Mutations in a nanobody against a BrnT family toxin

Target, a BrnT family toxin from Hyphomicrobiales (possibly a single domain): MQHKYTWDEPKRVSNIEKHGIDFQDAVEVFSDPDALSFRSSAEHNEDRYLTIGRCNGRVITVVFTWRDEAIRLISARAARKEERQRYGP

Starting nanobody: QVQLVESGGGLVQAGGSLRLSCTASGRIIKILLMAWFRQAPGKEREFLATVTWSAGETYYMDSVKGRFTISRDKGKNTVYLQMDSLKPEDTAVYYCTALIGGNGGKLYWGQGTQVTVSS

Here is the predicted structure of the unmutated complex.
Amino acid sequence: MQHKYTWDEPKRVSNIEKHGIDFQDAVEVFSDPDALSFRSSAEHNEDRYLTIGRCNGRVITVVFTWRDEAIRLISARAARKEERQRYGP
Amino acid sequence: QVQLVESGGGLVQAGGSLRLSCTASGRIIKILLMAWFRQAPGKEREFLATVTWSAGETYYMDSVKGRFTISRDKGKNTVYLQMDSLKPEDTAVYYCTALIGGNGGKLYWGQGTQVTVSS
Repeated sequence: MQHKYTWDEPKRVSNIEKHGIDFQDAVEVFSDPDALSFRSSAEHNEDRYLTIGRCNGRVITVVFTWRDEAIRLISARAARKEERQRYGP
Repeated sequence: QVQLVESGGGLVQAGGSLRLSCTASGRIIKILLMAWFRQAPGKEREFLATVTWSAGETYYMDSVKGRFTISRDKGKNTVYLQMDSLKPEDTAVYYCTALIGGNGGKLYWGQGTQVTVSS
């Protein structure tokens, strides 16, 4: 098993509407050799993680969790100021 | 290609301890996080714990919280699972996985190591 990304299709559609980012494109952050990963600070009792990386020349943040032996995308958005500072130039 | 190799499994009495290791080798550009899963006979693979690679932040499922400790050694590309207060219910094949960035960004799995806890 090499890799697997999954998502909820209604969430993919709403993420495009809300953030202008398609999950199909957002997985590019995991190919970024400079990507960084952290636990999500929104809920410390959850297995949610974020990866900050480049997608289409833009620094974005992808929030994900483990589900069914896969990486389940939850949201993808433009990186916040603090997250861009952690990512670097 | 990246390979993950688990070690440290074996037979232990209930109440005992084991330390599992998993080393990533090959073309490793950037480890993003590593995790441990297990699979008991007749059951689906179960997530146990994660560590984020750069920050060392950890998360544990309730079934192992307080008994298992995940840690990493960045210099050796190795994740550990210290398992204390083992119970017969912990008997399973234990797998490590890694989300490794770079070309293609991929989730890799080890072949597993057997842990058997006898009463």

The site spanned the target's strands and neighbouring helix and loop residues. Binder L33, A35, F37, F47, T97 and L107 surrounded target W66, and binder T50 hydrogen-bonded to target Y49 and W66. CDR2 lay along target S37 to R39, while CDR3 reached target F30, S31 and the N-terminal segment. Numbering is sequential along each chain and follows no antibody scheme.

All structures and outcomes here were predicted by a model, and none was tested experimentally. Each variant was made from the parent, meaning the best design up to that point, and only an improvement replaced it.

The L33W+T50V+I100F variant was predicted to lose much of its affinity. Binder L33 had nestled against target Y49, F64 and W66, while binder I100 only grazed target F30. The variant could not be placed reliably. Tryptophan may have crowded the aromatic patch, and valine lacks threonine's hydrogen-bonding hydroxyl, but no single mutation could be blamed.

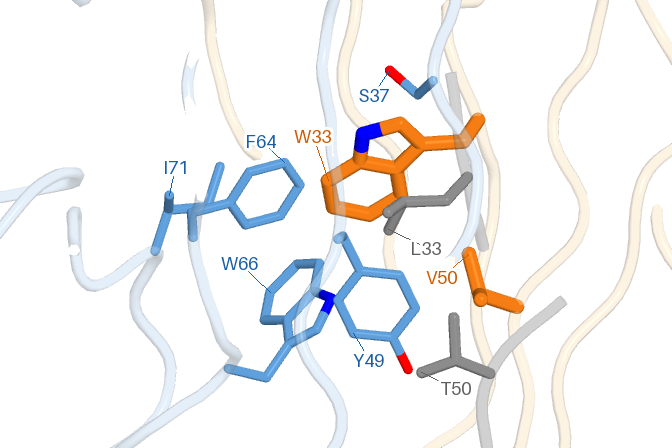
L33W and T50V near target Y49, F64 and W66, with old side chains gray, new ones orange and target residues blue. Only one of the repeated predictions is pictured each time, with dashes for its possible hydrogen bonds; the text goes by what most predictions agree on, which may be fewer bonds.

Against the target, the L33H+N103D form was predicted to perform worse than the parent. No dependable pose emerged. Binder N103 had made no lasting contact, so suspicion fell on putting a polar histidine against the aromatic patch, although the added negative charge could also have mattered.

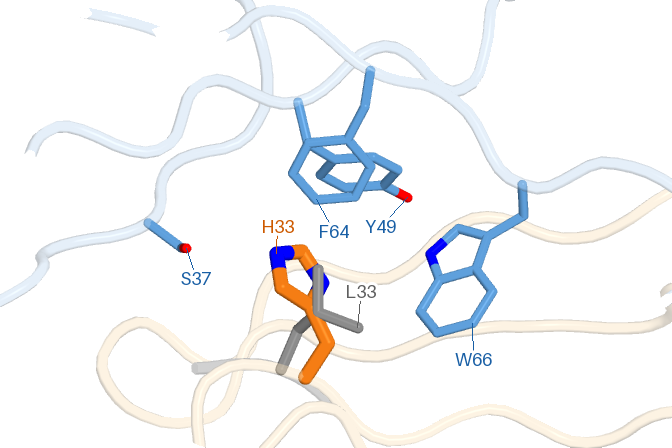
L33H beside target Y49, F64 and W66.

For K106N, the computed call was better, and this variant became the parent. The CDR3 lysine had rested on target H3, whereas asparagine only brushed target K4 and Y5. The salt bridge from binder R45 to target E69 also disappeared. These contacts did not explain the gain, though removing a positive charge near target K4 may have eased repulsion.

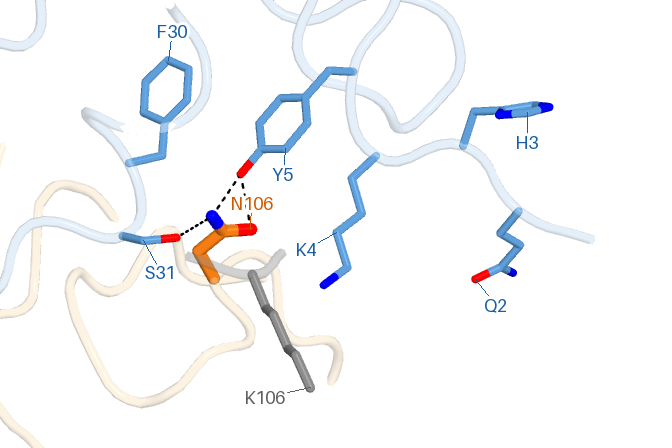
K106N beside target H3, K4 and Y5.

L32F+L33W+S54V was a large predicted regression from the parent. Binder L32 had touched target A35, and binder S54 had hydrogen-bonded to the backbone of target S37, which a valine side chain cannot do. The pose became uncertain. Tryptophan at position 33 had again accompanied a large loss, though never as the only mutation.

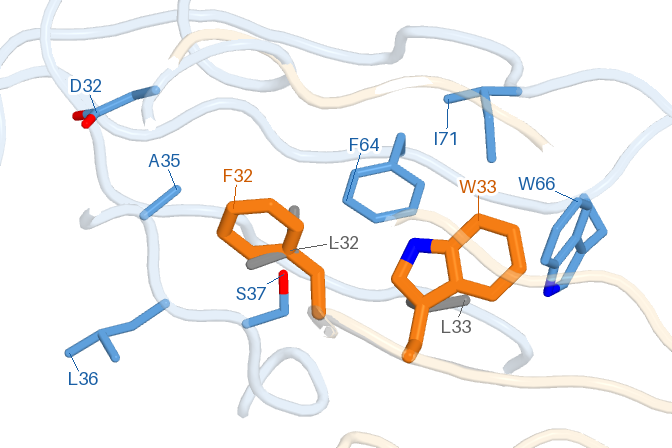
L32F and L33W, laid onto the parent's pose, near target A35, F64 and W66.

Given L107V, the model expected diminished binding. The shorter CDR3 side chain still met target W66 and also touched target I71, but binder T50 lost its hydrogen bond to target Y49. The β-branched valine may have shifted how the binder sat, a cost that the returning R45 salt bridge to target E69 did not offset.

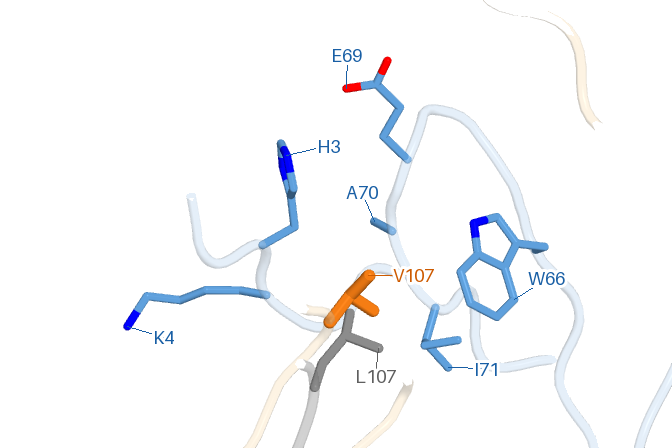
L107V beside target W66 and I71.

The N106R variant lost predicted affinity. Asparagine had lightly touched target K4 and Y5, and arginine only skimmed Y5, although binder R45 regained its salt bridge. The result fitted the idea that a positive charge was unwelcome near target K4.

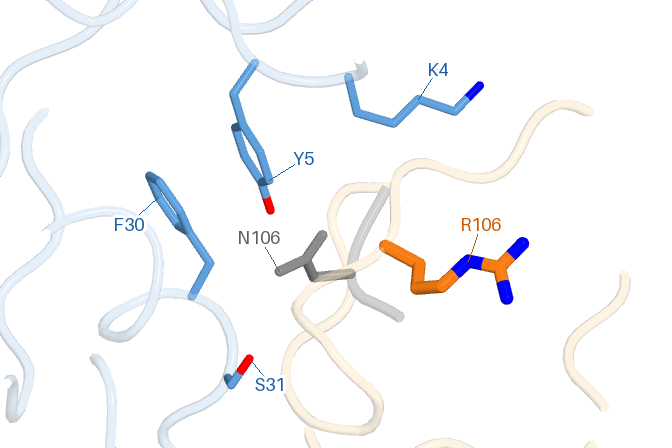
N106R beside target K4 and Y5.

In the model, the T52R form performed far worse than the parent. The CDR2 threonine had fitted against target S37 and F38, and with arginine there was no trustworthy pose. A long, charged side chain probably had too little room beside this strand.

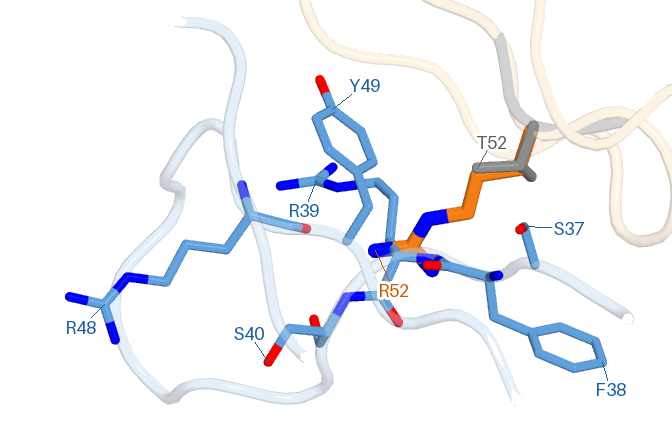
T52R, laid onto the parent's pose, near target S37, F38 and R39.

For L32R+Y59R, the predicted call was far worse. Binder L32 had contacted target A35, and binder Y59 had lain across the target loop of N45, E46 and D47. The variant found no clear placement. Arginine might seem suited to that acidic loop, but losing the tyrosine ring, the nonpolar leucine or both may have outweighed any attraction.

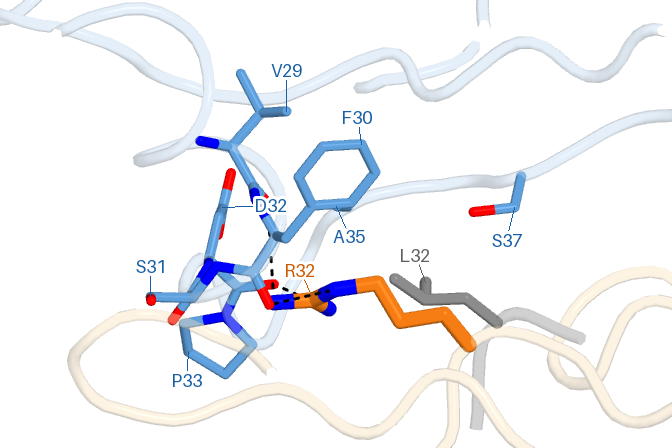
L32R near target F30, P33 and A35.

T52E registered as a computed step back from the parent. Glutamate still touched target S37 and F38, and binder K30 gained a hydrogen bond to the backbone of target A35. However, binder T50 and S54 lost their hydrogen bonds to target Y49 and S37, and binder A55 left target F38. The larger, charged residue apparently unsettled its CDR2 neighbours.

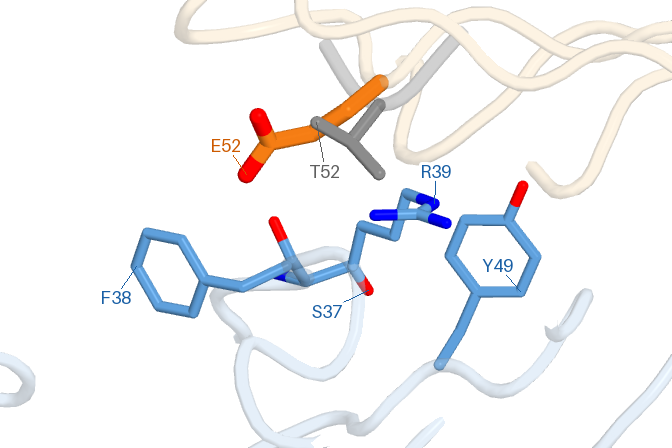
T52E beside target S37, F38 and Y49.

With T52S, binding was expected to be greatly diminished. Serine kept the hydroxyl and gave up only a methyl group, yet the binder could no longer be positioned with confidence. Together with the arginine and glutamate results, this suggested that target S37 and F38 favored threonine's particular compact, branched shape.

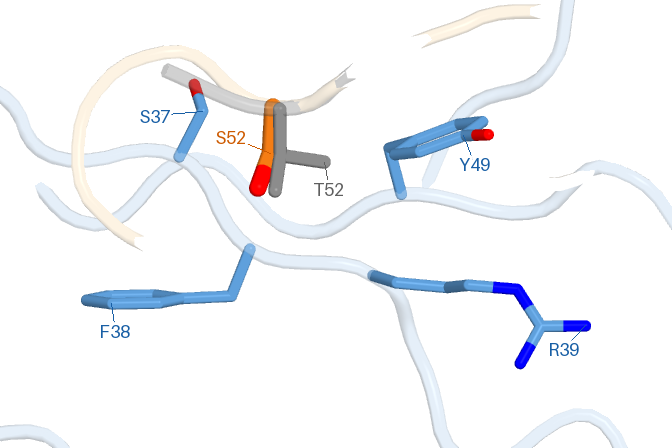
T52S beside target S37 and F38.

The E57D+L107S variant suffered a large drop in predicted affinity. Binder E57 had hydrogen-bonded to the backbone of target R39, and binder L107 had covered part of target W66. The new contacts were too uncertain to read. A small polar serine would plausibly leave the tryptophan exposed, but this pairing did not separate the two effects.

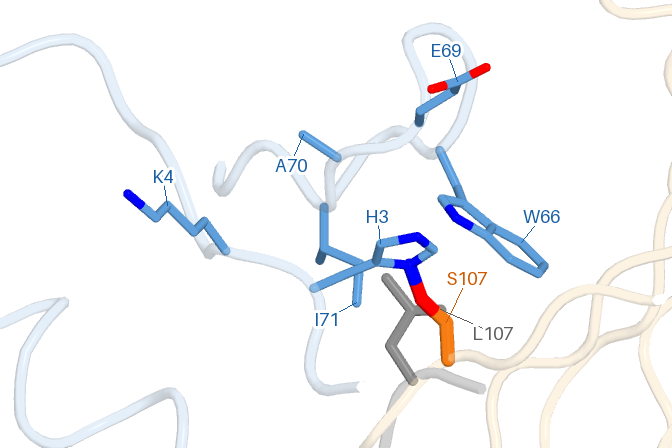
L107S near target W66, E69 and I71.

The T50D form fared worse than the parent in the prediction. Aspartate kept the hydrogen bonds to target Y49 and W66, but binder F47 came away from target W66, binder T58 lost its backbone hydrogen bond to target R39, and binder Y59 left target E46. A carboxylate may have been costly to bury among aromatic rings and near target D47.

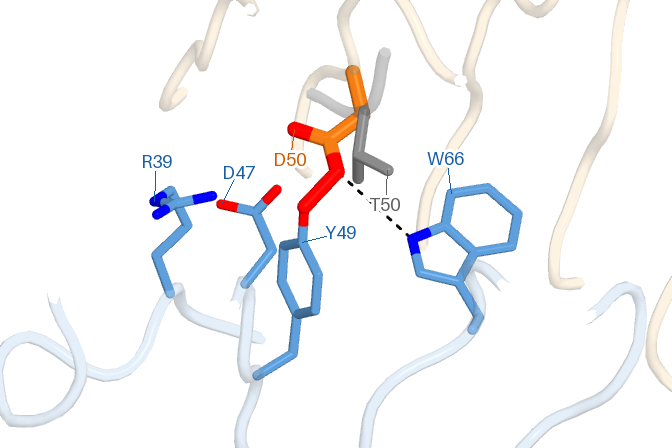
T50D among target D47, Y49 and W66.

For E57D+G101A, the modelled call was better, and both mutations were carried forward. Aspartate preserved glutamate's packing and hydrogen bond with target R39. Alanine settled against target S31, where glycine had only skirted F30 to D32. The added methyl contact or lower flexibility at either position could have helped. E57D was evidently tolerable here, which pointed toward L107S in the earlier loss.

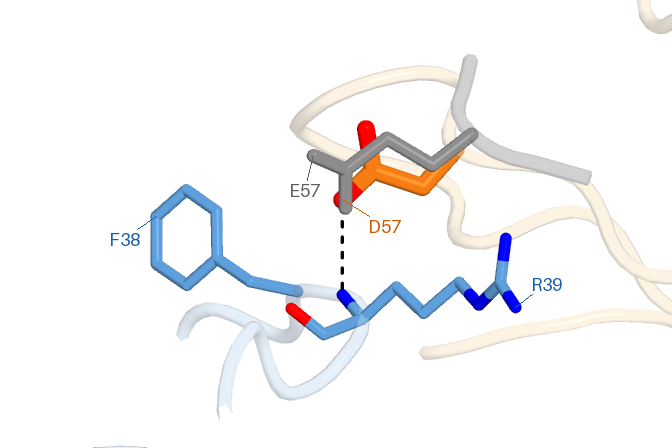
E57D beside target F38 and R39.

G56D+T58I+N106D was a predicted improvement on the parent and replaced it. Binder D106 formed a salt bridge with target K4, where asparagine had made little contact. Position 56 still had no stable partner, and position 58 kept its backbone hydrogen bond to target R39. Binder S54 also gained packing along target L36 to F38. The salt bridge fitted the charge trend at position 106, but its share of the gain was not isolated.

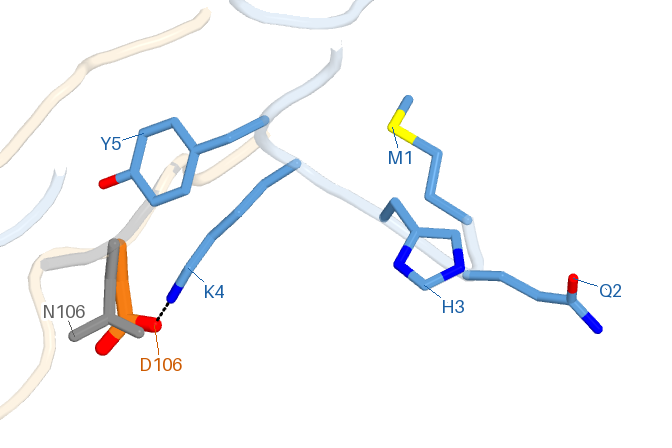
N106D beside target H3, K4 and Y5.

Given T97Y, the model anticipated much weaker binding. Tyrosine contacted target W66 as threonine had, but binder T50 lost its hydrogen bond to that residue, and binder L32 and S54 parted from target F30 and L36, respectively. New CDR3 contacts with target Y5 and I71 did not compensate. The ring probably overfilled the space around target W66.

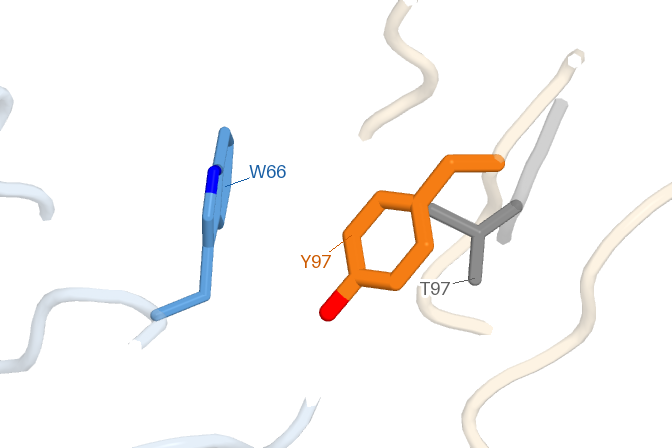
T97Y beside target W66.

The A101N variant gained predicted affinity and was kept. In this parent, alanine only grazed target F30 to D32, whereas asparagine lay against target S31 and hydrogen-bonded to its backbone. Nearby, binder G105 moved its backbone hydrogen bond from target K4 to Y5, binder G104 lost its own to target S31, and binder D106 and L107 gained packing on target K4 and I71. The amide seemed to anchor CDR3 in a better arrangement.

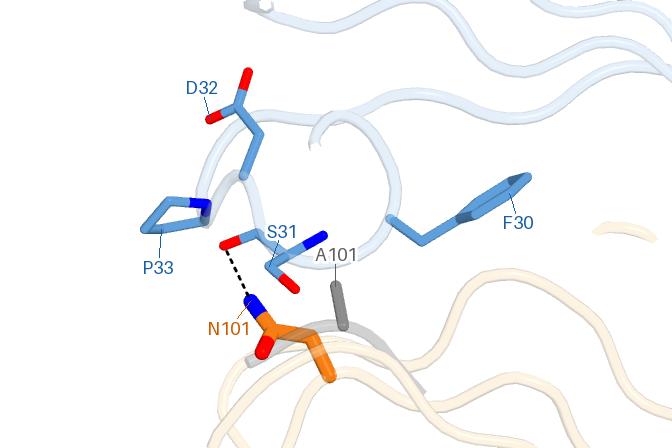
A101N beside target F30, S31 and D32.

The best design overall carried G56D+E57D+T58I+G101N+K106D relative to the start. It was predicted to be far better than the starting nanobody, and its interface was modelled with confidence.

Final nanobody: QVQLVESGGGLVQAGGSLRLSCTASGRIIKILLMAWFRQAPGKEREFLATVTWSADDIYYMDSVKGRFTISRDKGKNTVYLQMDSLKPEDTAVYYCTALINGNGGDLYWGQGTQVTVSS

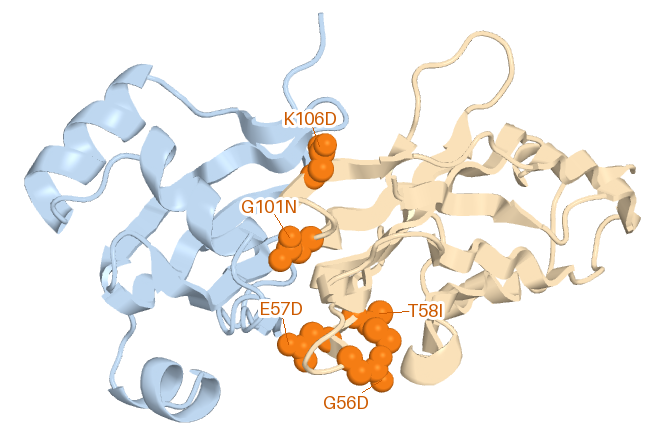
The final complex, with the target pale blue, the binder pale orange and side chains that differ from the start as orange spheres.

Overall, the predictions favored a snug, mostly nonpolar cradle for target Y49, F64 and W66. Binder L33, A35, F37, F47, T97, L99 and L107 supplied it, with neutral T50 providing hydrogen bonds. Along target S37 to R39, they favored threonine at binder position 52, accompanied by S54 and D57 bonding to the target backbone and Y59 covering the adjacent acidic loop. In CDR3, they favored an asparagine at 101 reaching the backbone of target S31, and a neutral or probably acidic residue at 106 facing target K4.

The predictions argued against a positive charge at binder position 106, an acid at 50, a bulky ring at 97, a shorter side chain at 107 and every replacement tried at 52. Mutations at 32, 33, 54 and 59 also looked risky, though they were tried only in combination. Regaining the salt bridge from binder R45 to target E69 was no guide to improvement, whereas each modelled loss of a binder T50 hydrogen bond accompanied weaker predicted binding.